Client: The target is the retrovirus-related Pol polyprotein from transposon TNT 1-94, from Poaceae, possibly just one domain of it.

Target sequence: MKFDLPLLNYDMRFSLWQVKMRGILAQTHDYDEALDSFGKRKTEWTPEEIRKDQKALALIQLHLHNDILQECLKEKTAAELWLKLESICMSKDLTSKMQMKMKLFTLKMKEEDSVMSHIAEFKKIVADLVSMEVKYDDEDLGLLLLCSLPNSVCKFYVTPYF

Starting minibinder: SYLDRLFDKLIRLGDATRRLREIERRAANGEPVDLAEAERLRERIREVQAQLRDVIEEMRRARQ

The predicted pose of the binder on its target:
Amino acid sequence: MKFDLPLLNYDMRFSLWQVKMRGILAQTHDYDEALDSFGKRKTEWTPEEIRKDQKALALIQLHLHNDILQECLKEKTAAELWLKLESICMSKDLTSKMQMKMKLFTLKMKEEDSVMSHIAEFKKIVADLVSMEVKYDDEDLGLLLLCSLPNSVCKFYVTPYF
Amino acid sequence: SYLDRLFDKLIRLGDATRRLREIERRAANGEPVDLAEAERLRERIREVQAQLRDVIEEMRRARQ
């Protein structure tokens, strides 16, 4: 392997790995053409396309951590493997986004926390969401921050308007 | 940004409130306290609360 792409695992950003893997396939004798089955049915593949598909499949498999590879051993074409990886890994990305969104929306300041410590946690959650390409307007973030505070801090600002 | 302004006002409010509560705790324990400092902190809290209300109102107007 001449490309610097880490093995796909469950903890990385699948979308970024996927873009880079597609790039590797494109640079390797247009193996990326196998990902959509060369735009035709498998029964219509030439011997050259059959060989290209087998090599594309192997190259993708070589970039999978064993935990993922063992879930994908039944797929016999590059296109089948690609769709299987999407099925497994995109649902995990969605779950991570949903969990982080819930963390933001349910955040409450603890009685033992300082305001500064609470704001630091709020900022960290927002930054994590931005890294997952989830962004909120400043006004929405301001409202979420105010709702996360104890009544002793925010009661005159939230209760009369909501 | 509105969010940065909220952060600033909330940090100031939390600090002033914490300092005032410490003075009140010491007074309840019979310790000598600076009553003039307590009153300055109450005034500062009222000022920051007014500024916080202004930021929130500006936010709401911008959403309409």

Consultant: Every structure and effect here comes from a computer model's assessment of the interface, not from measurement.

Client: The first trial is L3M/T17V, both in the binder's first helix. What happens?

Consultant: Predicted affinity increases, and this design becomes the incumbent. L3 rests against target L141, while M3 also reaches D138 and G142. T17 has no steady partner, and V17 only grazes target S152. Nearby, binder L6 gains target L145 and binder L10 gains L146, while binder M59 trades its partners for D138. Flexible methionine may fit this surface better, but neither mutation is tested alone.

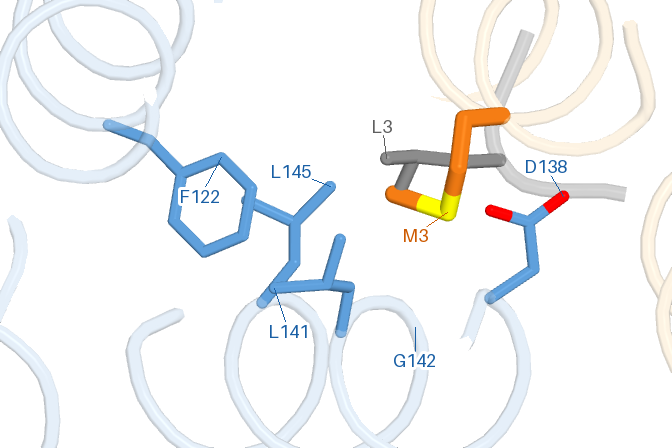
L3M beside target F122, D138, L141, G142 and L145, with the old side chain gray, the new one orange and the target's residues blue. Dashes in these pictures mark polar contacts in a single prediction; the text counts only contacts that most of the models share.

Client: What about E22D, in the same helix?

Consultant: Predicted affinity is essentially unchanged, so the incumbent stays. Neither acid makes steady contact with the target, which probably explains why shortening the side chain matters little. Binder I56 loses touch with target Y161 at no evident cost.

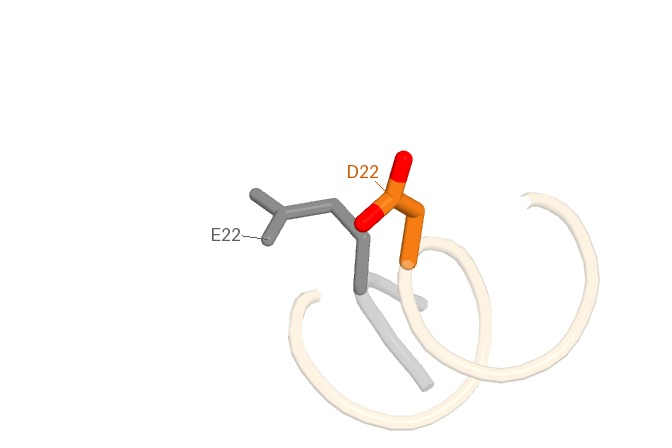
E22D, with no target residue close enough to be drawn.

Client: And L52R, in the second helix?

Consultant: This is expected to be a weaker binder, and it is dropped. L52 lies against target Y157. Arginine instead hydrogen-bonds to target N151 and the backbone of L146 and L149, and the binder shifts. Some contacts appear, including binder Q49 with target C154, but binder L10 and I56 both lose target L146. The new polar bonds apparently fail to repay the disturbed hydrophobic packing.

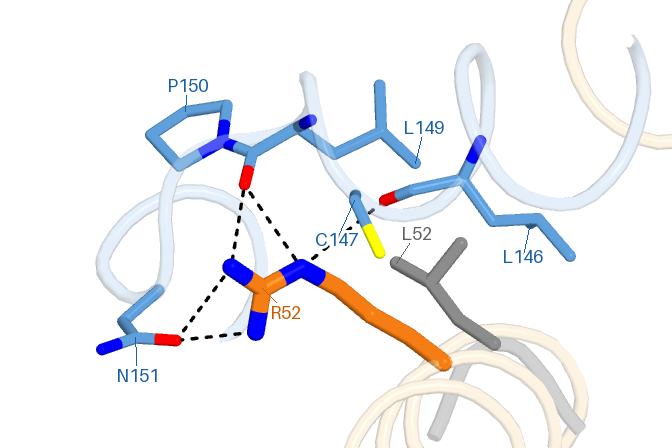
L52R near target L146, L149 and N151, with the old binder laid onto the new pose.

Client: How does A50L fare?

Consultant: Predicted affinity holds level, and the incumbent is retained. A50, in the second helix, just brushes target Y157, and leucine finds no lasting partner. Extra hydrophobic bulk seems to offer little when it does not meet the target.

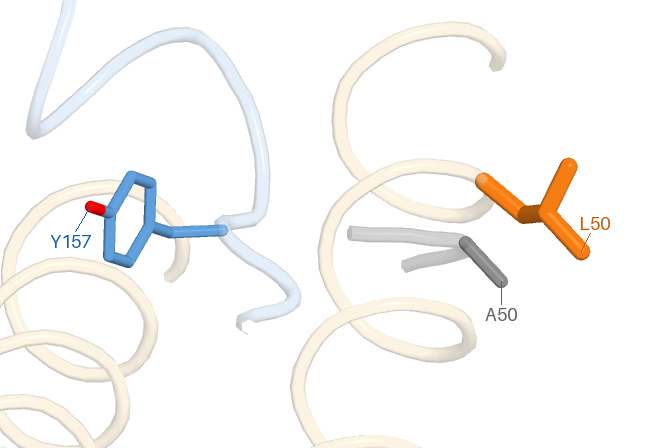
A50L near target Y157.

Client: What does R63L do, near the binder's C-terminus?

Consultant: Predicted affinity decreases, so R63 stays. In the incumbent, this arginine forms salt bridges with target D137, E139 and D140. Leucine has no charge to offer that acidic cluster, which is the likely problem. The variant cannot be placed reliably on the target, so its own contacts are unknown.

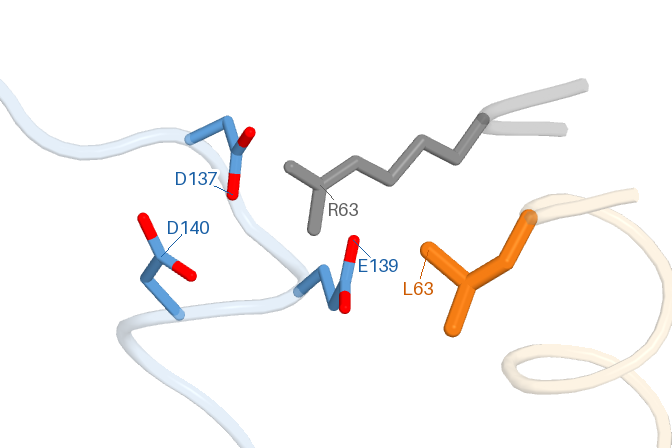
R63L beside target D137, E139 and D140.

Client: The next trial pairs F7E with R53L, one in each helix.

Consultant: Predicted affinity is far lower, and the pair is discarded. F7 nestles among target I119, F122, K123 and L145, while R53 leans on target Y157. The variant has no trustworthy docked structure. Putting a carboxylate into the largely hydrophobic site of F7 is plausibly costly, but R53L may contribute too.

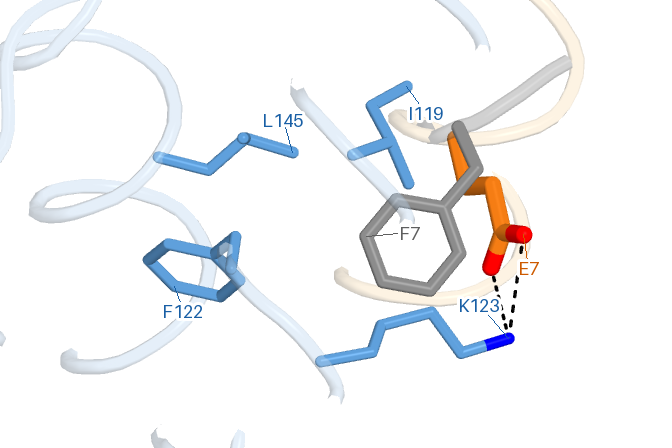
F7E among target I119, F122, K123 and L145.

Client: What comes of A50F?

Consultant: The expected binding strength is about the same, and A50 remains. Phenylalanine exchanges a glancing contact with target Y157 for an equally faint one with F156. Together with A50L, this suggests a position at the margin of the interface that tolerates size without profiting from it.

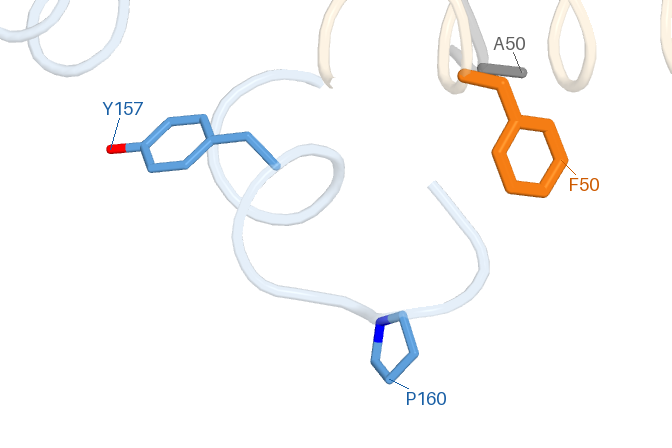
A50F near target Y157 and P160.

Client: And R21H/R53K?

Consultant: There is no real change in predicted affinity, so the incumbent stands. In the first helix, R21 hydrogen-bonds to target S152, whereas histidine has no consistent contact. In the second, K53 lies against target Y157 as arginine does, keeping a long chain and a positive charge. The bond to S152 looks dispensable, at least in this pairing.

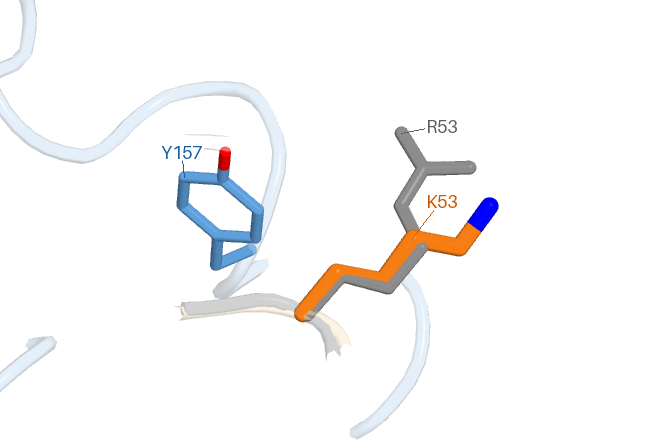
R53K beside target Y157.

Client: What is the effect of I11R, in the first helix?

Consultant: Predicted affinity is lower, and I11 is kept. Isoleucine covers target M116 and I119. Arginine gives up that packing and brings its positive charge close to target K123. Lost hydrophobic contact and repulsion between like charges probably both count against it.

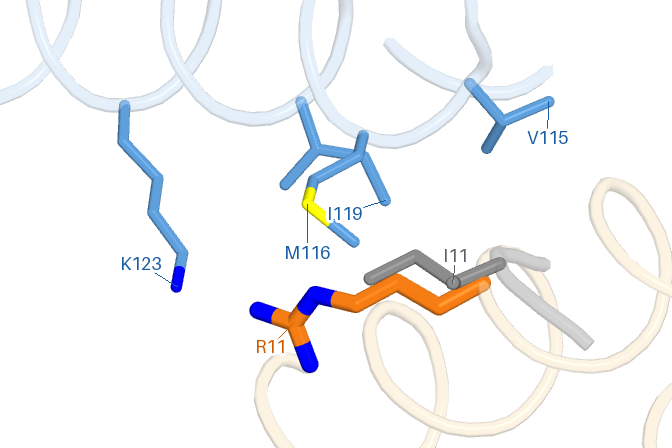
I11R near target V115, M116, I119 and K123.

Client: How about L6W, in that helix too?

Consultant: The result is expected to be a much weaker binder and is set aside. L6 sits against target L145 in the incumbent, but with tryptophan no dependable arrangement of the complex emerges. Both residues are hydrophobic, so size or shape is the likelier issue: the rigid indole may not fit where leucine does.

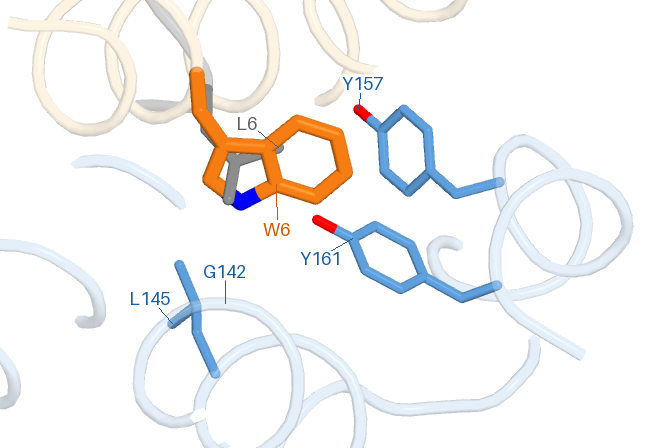
L6W near target G142, L145, Y157 and Y161.

Client: What happens with L52I?

Consultant: Predicted affinity is higher, making this the new incumbent. Leucine meets target Y157, while isoleucine meets L146 instead. Along the second helix, binder I56 gains target G142, and binder M59 and R60 gain packing against E139. Binder L6 loses target L145, and binder R63 loses its packing against E139. Moving the side chain's branch point seems to reseat the helix while preserving the hydrophobic character that arginine lacks.

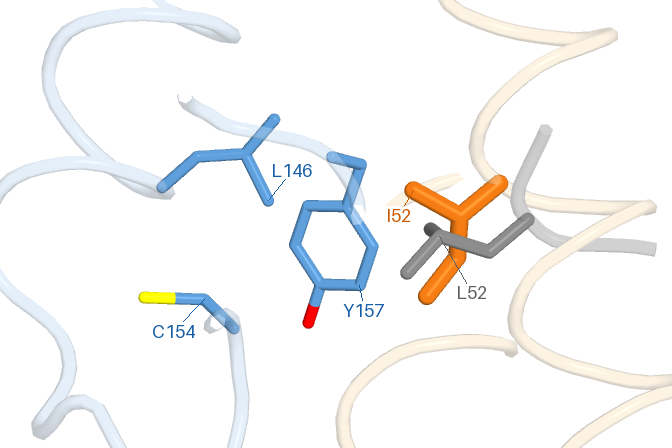
L52I among target L146, C154 and Y157.

Client: And Q49V, one helical turn away?

Consultant: Predicted affinity increases, and Q49V joins the incumbent. Glutamine touches target F156, whereas valine contacts both F156 and Y157. Binder V17 also settles against F156, and binder R53 reaches target F162. A compact nonpolar side chain probably suits these aromatic rings better than a polar amide, and may let its neighbors approach.

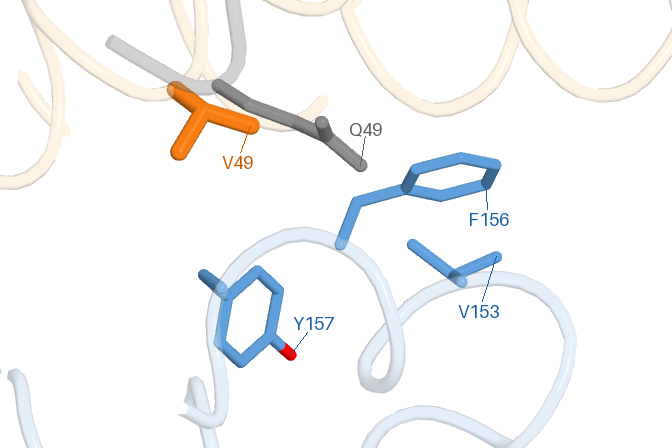
Q49V beside target V153, F156 and Y157.

Client: What does M3A do?

Consultant: Predicted affinity decreases sharply, so methionine stays. In the incumbent, M3 spans target F122, D138, L141 and G142. The alanine variant yields no credible binding geometry. A methyl group is presumably too short to fill that site, which points to binder position 3 as an anchor.

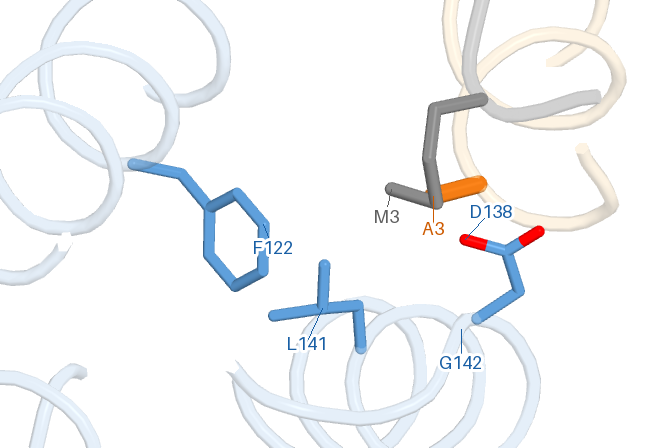
M3A near target F122, D138, L141 and G142.

Client: How does Y2L/R12E turn out?

Consultant: Predicted affinity is comparable to the incumbent's, and the pair is not adopted. Both positions are in the first helix. Tyrosine and leucine alike only skim target D138, and neither R12 nor E12 engages the target steadily, which may be why reversing the charge is tolerated. Binder V49 picks up target F162 and binder M3 loses G142, with no clear net effect.

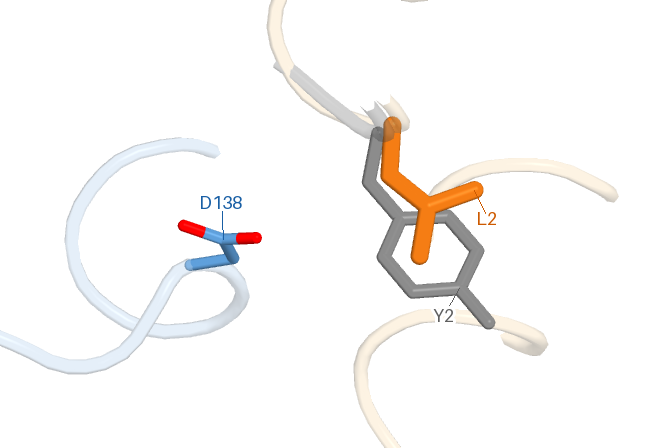
Y2L near target D138.

Client: What about R60Y, toward the end of the second helix?

Consultant: It is expected to be a weaker binder, so R60 is retained. Arginine both lies against target E139 and forms a salt bridge with it. Tyrosine keeps the contact but cannot pair charges. Binder I52, R53 and I56 also lose target L146, F162 and G142, respectively, suggesting that the salt bridge helps hold this helix in place.

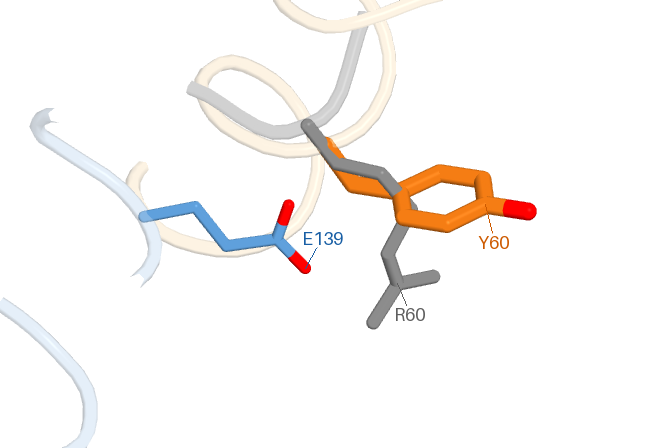
R60Y beside target E139.

Client: And F7H?

Consultant: Predicted affinity is lower, and the incumbent keeps F7. Histidine still touches target I119 and K123, but loses F122 and L145. Its smaller, more polar ring seems a poorer filler for this hydrophobic site. This single mutation shows that position 7 matters to the prediction, although it cannot apportion the loss from F7E/R53L.

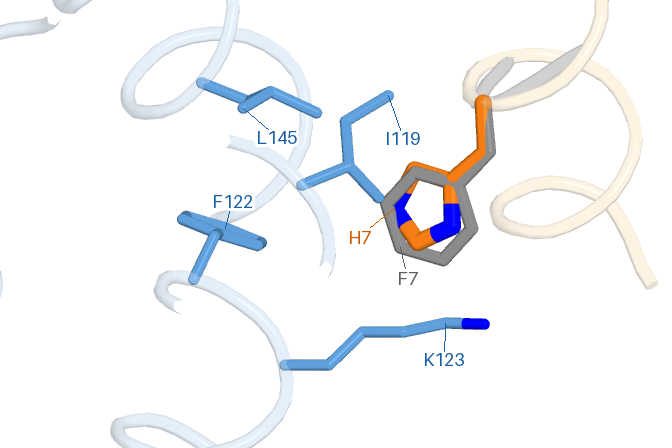
F7H among target I119, F122, K123 and L145.

Client: What is the outcome of M3Y/I56Y?

Consultant: Predicted affinity is far lower, and neither mutation is carried forward. M3 fits against target F122, D138, L141 and G142, and I56, in the second helix, against G142, L143 and L146. The variant has no reliable placement. Both original residues approach a glycine, where helices can pack closely, so tyrosine may crowd the interface. Either mutation, or both, could be responsible.

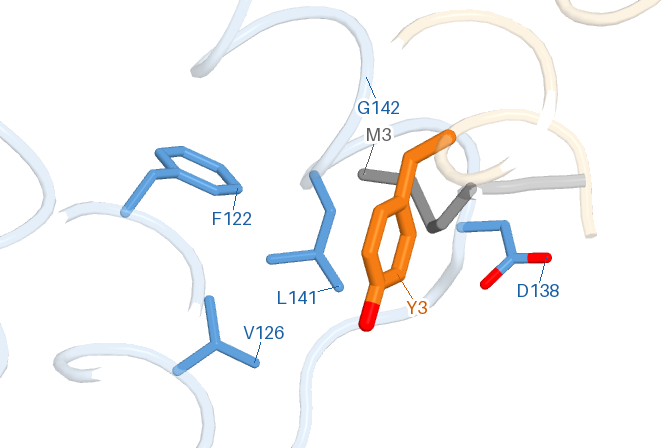
M3Y near target F122, V126, D138, L141 and G142.

Client: And L10W/L13I, both in the first helix?

Consultant: Predicted affinity decreases greatly, leaving the incumbent in place. L10 contacts target L145 and L146, and L13 contacts V153 and Y157. The modelled complex becomes too uncertain to read new contacts from. Tryptophan may overfill its site, or isoleucine's branching may suit position 13 poorly, and this trial cannot separate the two.

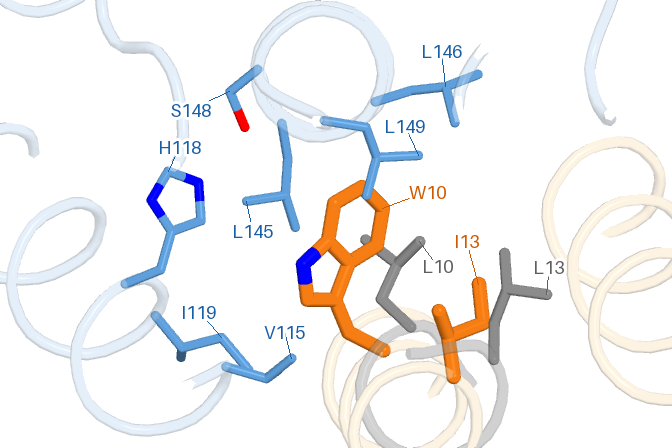
L10W/L13I near target V115, H118, I119, L145, L146 and L149.

Client: Which design comes out best overall?

Consultant: The one carrying L3M/T17V/Q49V/L52I. It is expected to be a much stronger binder than the starting design, and its interface is predicted with confidence.

Final sequence: SYMDRLFDKLIRLGDAVRRLREIERRAANGEPVDLAEAERLRERIREVVAQIRDVIEEMRRARQ

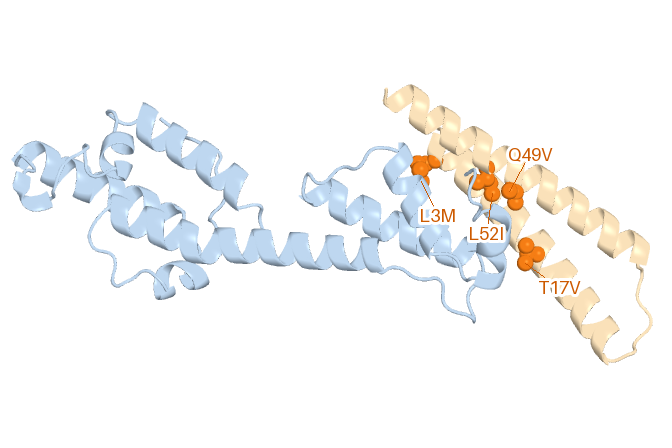
The whole final complex, with the target pale blue, the binder pale orange and the side chains that differ from the start shown as orange spheres.

Client: So what does this target want from a binder?

Consultant: The predictions favor closely fitted hydrophobic side chains across its helices. On the binder's first helix, that means a long, flexible residue such as methionine at position 3 against target F122 and L141, phenylalanine at 7 against I119, F122 and L145, and isoleucine at 11 against M116 and I119. Leucine suits position 6, near target G142. Binder L10 and L13 also belong to this surface, though they are changed only together.

On the second helix, the predictions favor compact, branched residues: valine at 49 against target F156 and Y157, and isoleucine at 52 against L146, with binder I56 alongside. Beyond them, arginines at 60 and 63 complement the acidic patch of target D137, E139 and D140.

They disfavor shrinking position 3 to alanine, putting histidine at 7 or arginine at 11 or 52, and removing the positive charge at 60 or 63. Large aromatics in place of the fitted aliphatic residues also look risky, most clearly tryptophan at 6. Binder positions 2, 12, 21, 22 and 50 appear tolerant of the mutations tried, but show no predicted gain from them.